Student: How does a nanobody grip a helical surface where greasy side chains lie among charged ones, so that covering the first risks burying the second without partners? The target is the cyanobacterial phycobilisome degradation protein NblA.

Its sequence is: MKGCLVNSKILRQLWSVVEQTQTSTLVGLSDPDLVNQLLRQLESIQALSSEEMNSVNAYLFSRTQLIRDLACARSA

The starting nanobody is: QLQLVESGGGLVQAGGSLRLSCTASGSVESMGWFRQGPGKEREFVAYIIVSSGNTYYADSVKGRFTISRDNAKNTLYLQMNSLKSEDTAVYYCAAEEELGFGALVWGKGTRVTVSS

Folding the sequences together gives this model.
Amino acid sequence: MKGCLVNSKILRQLWSVVEQTQTSTLVGLSDPDLVNQLLRQLESIQALSSEEMNSVNAYLFSRTQLIRDLACARSA
Amino acid sequence: QLQLVESGGGLVQAGGSLRLSCTASGSVESMGWFRQGPGKEREFVAYIIVSSGNTYYADSVKGRFTISRDNAKNTLYLQMNSLKSEDTAVYYCAAEEELGFGALVWGKGTRVTVSS
């Protein structure tokens, strides 16, 4: 769907970034800091348009607790 | 809108097994199971990232629960073995649509009661 601003490729890269980021980094940050950290990491491996950046930013804010849960799960 | 339909809950004796199912009406990027026990907040149980195939488990269920997915049927499973009374909860399927913004989509839940 073009109306959805985050396509499958970007989402797959984003989850790869989350899966490769150290648990201590992900768990210890506030929502804004967590989102900014992941967005910076994604930009380092995937060029994003301004629209894509805004979309990923909004997406990450809706996922912060899930991201923390998954980060904690892999550390055990 | 994406819809999730859970099934498989029920009453089971401690030490027993149940298998939960969740069928999604459309494409998803990730899916998982959460639960809410009596007097508790909803908690993460197990999750799968569809593209990588990576699975994640809460410490309380590792070794006892197995999450899996049948891609052809667009159906998520949770095999629950060695059930304990503390596993008693309403189990919710949650999923992330393949494209778009939205929060996680949640099913209505299926009740699991583990008796001693």

Tutor: It has to match both kinds of chemistry in one pose. The structures here are computed, and each change in binding reflects how a prediction model rates that variant's interface, with nothing measured. Numbering runs sequentially along each chain and follows no antibody scheme. All mutations are in the binder, and the baseline is the best design so far.

Student: Would you expect glutamate 29 to isoleucine to destabilise the complex?

Tutor: No, the complex is likely stabilised, and this becomes the baseline. Both side chains rest against the target's Leu11. Isoleucine plausibly suits that hydrocarbon neighbour better than a carboxylate, which prefers water.

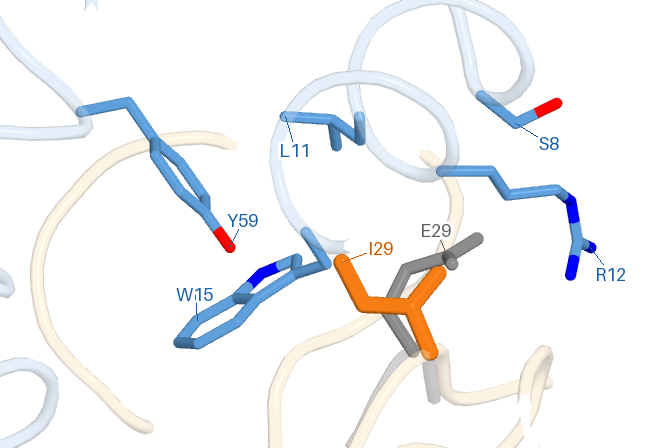
Glutamate 29 to isoleucine, with the old side chain gray, the new one orange, and target Ser8, Leu11, Arg12, Trp15 and Tyr59 blue. Throughout, dashed lines are the polar contacts of just the one model drawn; only those that persist from model to model count as bonds in the text.

Student: Relative to the baseline, would alanine 103 to histidine be expected to raise or lower binding?

Tutor: It is predicted to lower it, so alanine stays. Either residue only grazes target Arg63, but the binder's Phe101 loses contact with target Val6. The larger ring may disturb the loop.

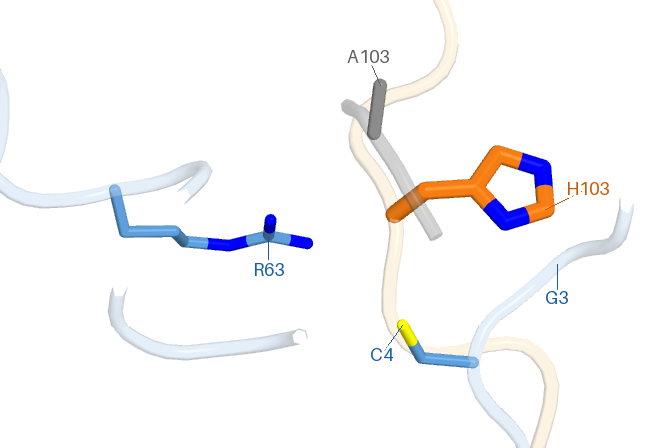
Alanine 103 to histidine, with the old binder laid onto the new pose, near target Gly3, Cys4 and Arg63.

Student: Is the interaction likely to be reinforced by asparagine 54 to aspartate together with leucine 104 to proline?

Tutor: No, it is likely left as is, and neither is kept. Aspartate replaces a hydrogen bond to target Glu19 with a nearby like charge, while proline preserves leucine's contact with target Arg63. Other contacts shift, including a new one between binder Ile29 and target Trp15. Gains and losses may cancel, but the two mutations cannot be judged separately.

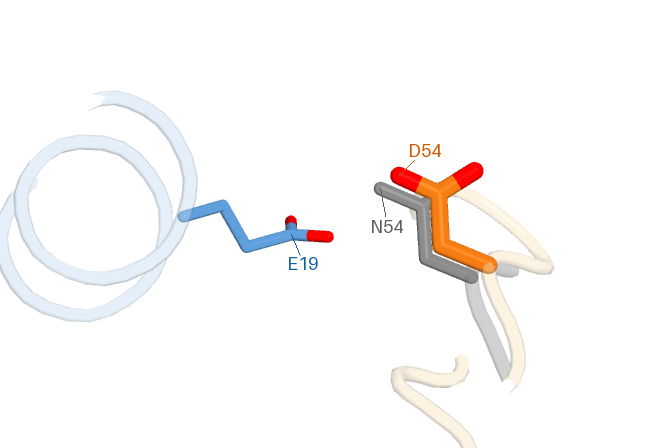
Asparagine 54 to aspartate beside target Glu19.

Student: Would glycine 102 to asparagine destabilise the complex?

Tutor: No, stability likely stays the same, and glycine remains. Both residues hydrogen-bond to target Ser62 and Arg63 through their backbone, so the side chain seems to add little.

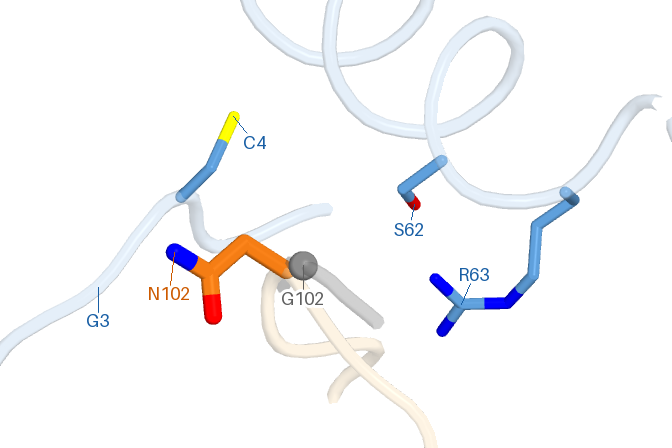
Glycine 102 to asparagine, with target Gly3, Cys4, Ser62 and Arg63.

Student: Would glycine 100 to arginine plus phenylalanine 101 to valine be predicted to raise or lower binding?

Tutor: Probably lower it, so both are dropped. Position 100 trades a glancing contact with target Leu11 for one with Gly3. Phenylalanine lies against target Leu5, Val6 and Ser55, whereas valine meets Val6, Leu11 and Tyr59. The loop appears to sit differently, and either mutation could be responsible.

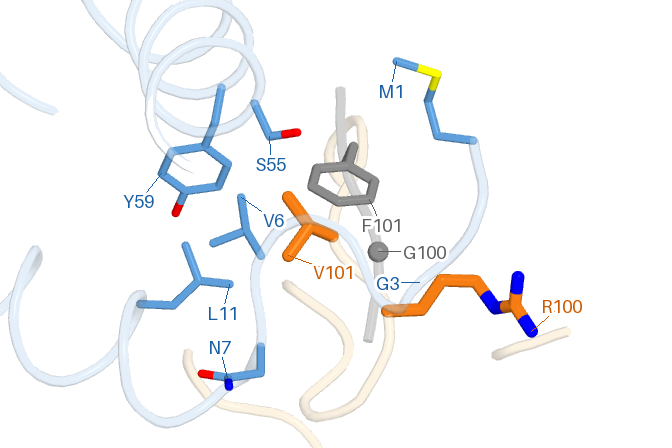
Glycine 100 to arginine and phenylalanine 101 to valine, with target residues including Gly3, Val6, Leu11, Ser55 and Tyr59.

Student: Is glutamate 96 to aspartate likely to reinforce the interaction?

Tutor: Yes, it is likely reinforced, and aspartate joins the baseline. The salt bridge to target Arg63 survives, as do the hydrogen bond and packing with target Tyr59. The hydrogen bond to target Trp15 goes, along with some other packing. The shorter acid may fit more comfortably, though the contacts alone don't explain the gain.

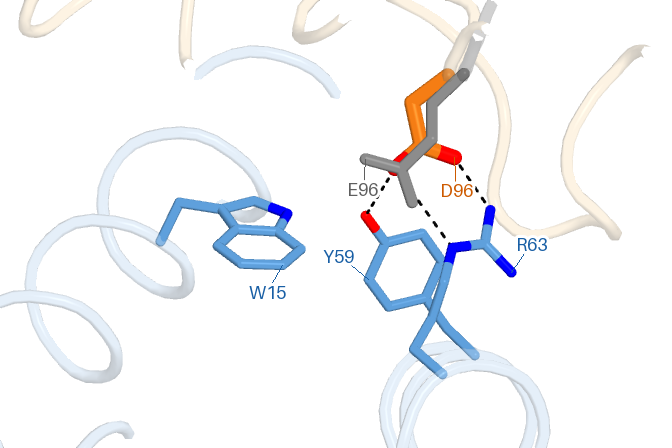
Glutamate 96 to aspartate among target Trp15, Tyr59 and Arg63.

Student: Would you expect glutamate 97 to phenylalanine to make the complex less stable?

Tutor: No, predicted stability is about the same, so glutamate stays. It only brushes target Leu11, and phenylalanine finds no lasting partner. Binder Glu98 and Phe101 lose contacts with target Ser8 and Ser55, respectively, at no apparent cost.

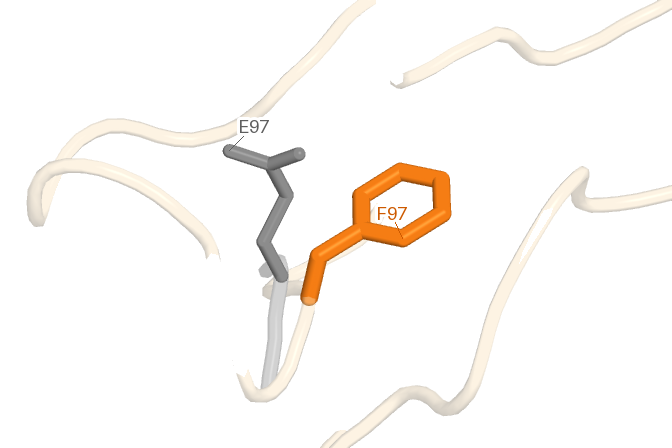
Glutamate 97 to phenylalanine, with no target residue close enough to be drawn.

Student: Which way would leucine 99 to glycine move predicted binding?

Tutor: Up, most likely, and glycine is carried forward. Leucine leans on target Cys4, while glycine's backbone hydrogen-bonds to target Asn7 and Ser8, and binder Glu98 gives up its own bond to that serine. Removing bulk may let the loop settle against the helix.

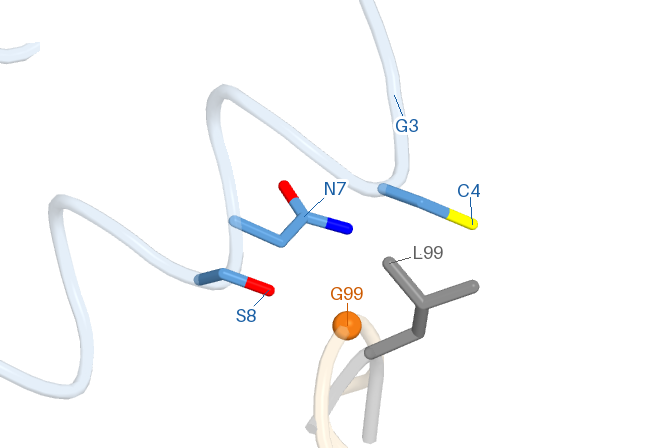
Leucine 99 to glycine, with target Gly3, Cys4, Asn7 and Ser8.

Student: Would glutamate 98 to leucine be expected to reinforce the interaction?

Tutor: No, it is likely unchanged, and the baseline holds. Glutamate touches target Ser8 and forms a salt bridge with Arg12, while leucine lies against both. Either packing compensates for the lost charge pair, or that pair contributes little.

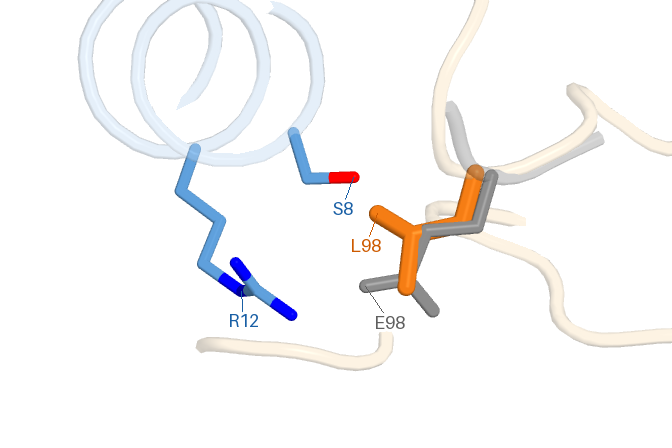
Glutamate 98 to leucine beside target Ser8 and Arg12.

Student: Should phenylalanine 101 to proline destabilise the complex?

Tutor: Yes, it is likely destabilised, so phenylalanine stays. In this baseline the ring nestles among target Asn7, Ile10, Leu11, Ser55, Val56 and Tyr59. Proline merely skims target Gly3, Cys4 and Leu5, and binder Gly99 loses both its backbone hydrogen bonds to the target. The cost could come from the missing ring or a constrained backbone.

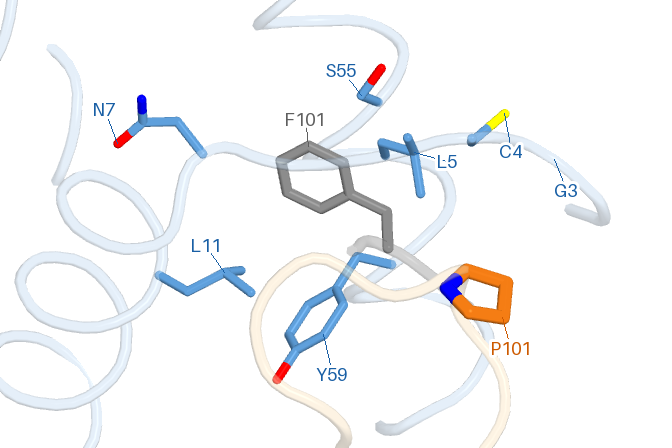
Phenylalanine 101 to proline, with target Gly3, Cys4, Leu5, Asn7, Leu11, Ser55 and Tyr59.

Student: Would phenylalanine 101 to alanine be expected to raise or lower binding?

Tutor: Neither, most likely, and it is not adopted. Alanine also gives up the ring's packing, but binder Gly99 keeps its bond to target Ser8, and binder Leu104 gains contact with target Arg63. That suggests proline's penalty owes more to loop geometry than to losing the ring.

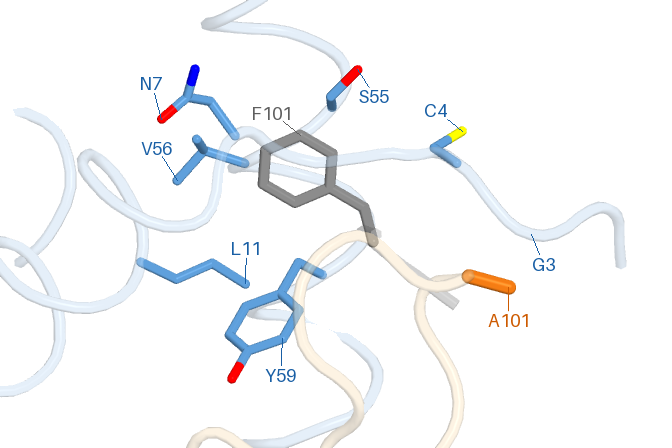
Phenylalanine 101 to alanine, with target residues including Asn7, Leu11, Ser55, Val56 and Tyr59.

Student: Is the interaction likely to be reinforced by tyrosine 56 to glycine with glutamate 98 to aspartate?

Tutor: No, it is likely undermined severely, and neither is kept. Tyrosine hydrogen-bonds to target Glu19 and packs against it, Leu70, Ala73 and Arg74, whereas glycine scarcely reaches Ala73. Aspartate retains the salt bridge to target Arg12 and bonds to Ser8, although binder Ser51 loses contact with that arginine. Losing tyrosine looks the likelier cause, but this variant doesn't isolate it.

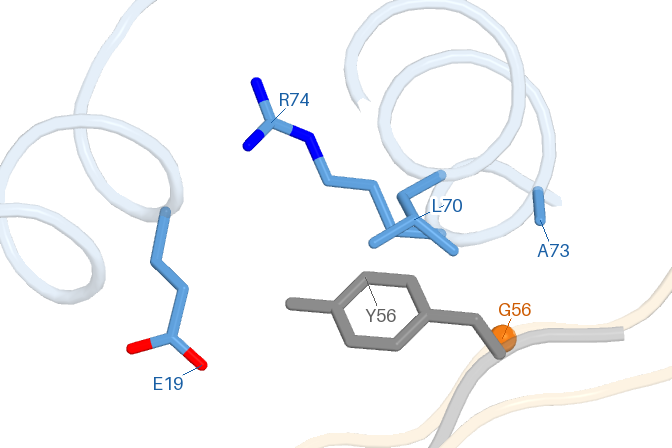
Tyrosine 56 to glycine, with target Glu19, Leu70, Ala73 and Arg74.

Student: Would you expect glutamate 98 to histidine to destabilise the complex?

Tutor: Yes, the predicted loss is large, so the baseline stands. Histidine still touches target Ser8 but forms no salt bridge with Arg12. Leucine is tolerated without that bridge, so a displaced loop is the more plausible explanation: binder Gly99 loses its bonds to target Asn7 and Ser8, and binder Phe101 leaves that asparagine.

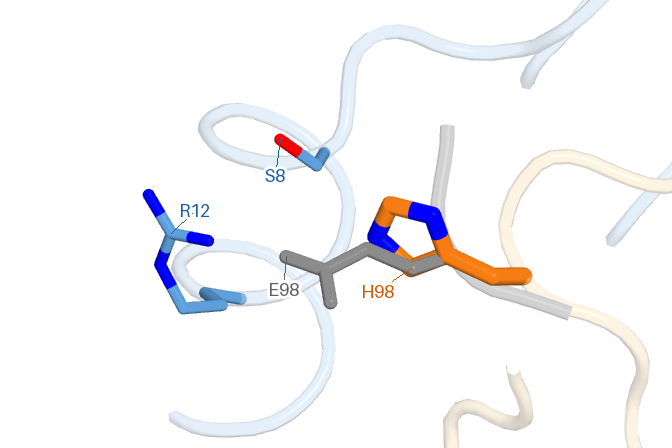
Glutamate 98 to histidine beside target Ser8 and Arg12.

Student: Would modelled binding rise or fall with glycine 99 to serine?

Tutor: It would likely do neither, and glycine stays. Serine makes no persistent target contact, while binder Leu104 picks up target Arg63. Since the bonds to target Asn7 and Ser8 vanish without a net penalty, glycine's advantage over leucine may lie mainly in being small.

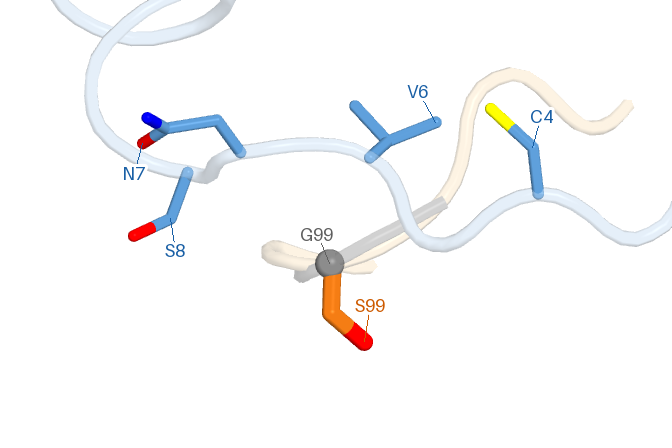
Glycine 99 to serine, with target Cys4, Val6, Asn7 and Ser8.

Student: Is serine 52 to lysine likely to strengthen the interaction?

Tutor: No, it is predicted to weaken it greatly, so serine remains. Serine hydrogen-bonds to target Glu19, but lysine, despite its complementary charge, only grazes target Ser16. Binder Asn54 loses its bond to that glutamate, and binder Ile49 its packing there. Lysine is probably too long for this compact polar cluster.

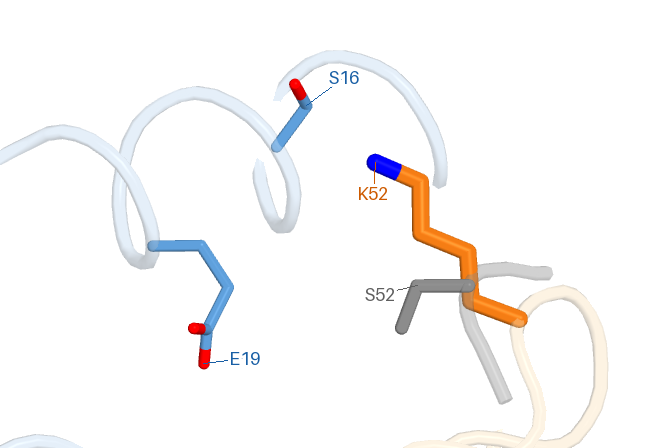
Serine 52 to lysine near target Ser16 and Glu19.

Student: Would isoleucine 49 to valine destabilise the complex?

Tutor: No, stability likely stays the same, and isoleucine is retained. Both branched side chains sit against target Trp15 and Glu19, and with valine, binder Ile29 also reaches that tryptophan. The extra carbon seems dispensable.

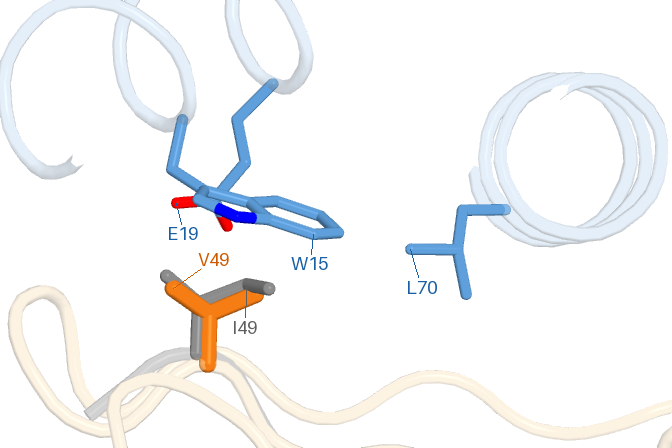
Isoleucine 49 to valine, with target Trp15, Glu19 and Leu70.

Student: Would glutamate 98 to alanine plus alanine 103 to proline be predicted to raise or lower binding?

Tutor: Raise it, most likely, and both enter the baseline. Alanine forfeits the salt bridge to target Arg12 and hardly meets Ser8. Position 103 still only brushes target Arg63, but binder Leu104 now rests against it. Proline may steady the loop, or alanine may ease its fit, and neither can take the credit alone.

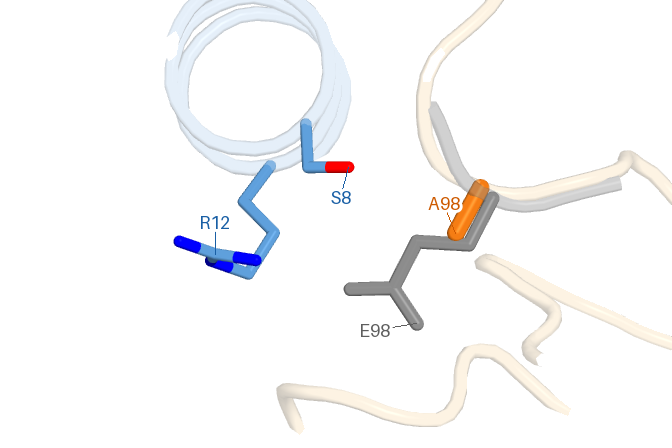
Glutamate 98 to alanine beside target Ser8 and Arg12.

Student: Is the interaction likely to be reinforced by tyrosine 56 to tryptophan?

Tutor: No, it is predicted to be much weaker, so tyrosine stays. Tryptophan still covers target Glu19, Leu70 and Ala73, but loses the hydrogen bond to Glu19 and the contact with Arg74. Binder Asn54 also stops packing against that glutamate. Aromatic bulk apparently cannot replace tyrosine's shape and hydroxyl group.

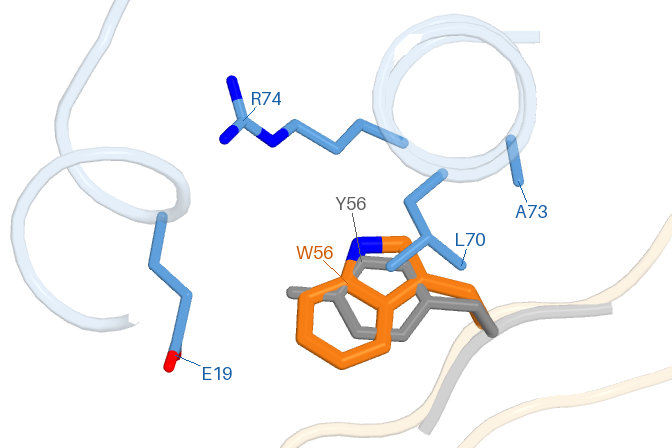
Tyrosine 56 to tryptophan, with target Glu19, Leu70, Ala73 and Arg74.

Student: Which design ranks best overall?

Tutor: The binder carrying Ile29, Asp96, Ala98, Gly99 and Pro103. Its predicted binding is far better than the starting design's, and its interface is modelled with confidence.

Its sequence is: QLQLVESGGGLVQAGGSLRLSCTASGSVISMGWFRQGPGKEREFVAYIIVSSGNTYYADSVKGRFTISRDNAKNTLYLQMNSLKSEDTAVYYCAADEAGGFGPLVWGKGTRVTVSS

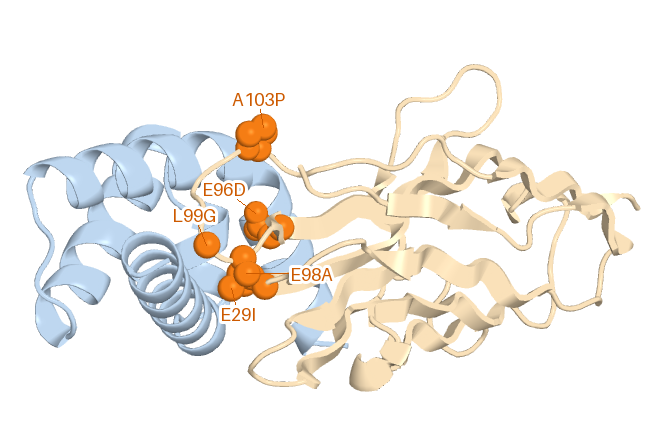
The whole final complex, with the target pale blue, the binder pale orange, and side chains that differ from the start as orange spheres.

Student: So what does this target want from a binder?

Tutor: Around target Glu19, the predictions favor precisely placed neutral hydrogen-bond donors, especially the binder's small Ser52 and its Tyr56, with Asn54 apparently more forgiving. They favor a short acid at binder position 96, facing target Tyr59 and Arg63, and branched hydrophobic side chains at 29 and 49, against target Leu11 and Trp15. Binder Phe44 and Tyr47 cover the helix bearing target Leu66, Leu70 and Ala73, though no variant tests them.

In the binder's long loop, they favor a small residue at 99 and the pairing of Ala98 with Pro103. They disfavor lysine at 52, tryptophan at 56, histidine at 98 or 103, and proline at 101, as well as the pairs Arg100 with Val101 and Gly56 with Asp98. Binder Phe101 touches a broad patch yet can give way to alanine, so in this loop the predictions seem to reward overall fit more than any single contact.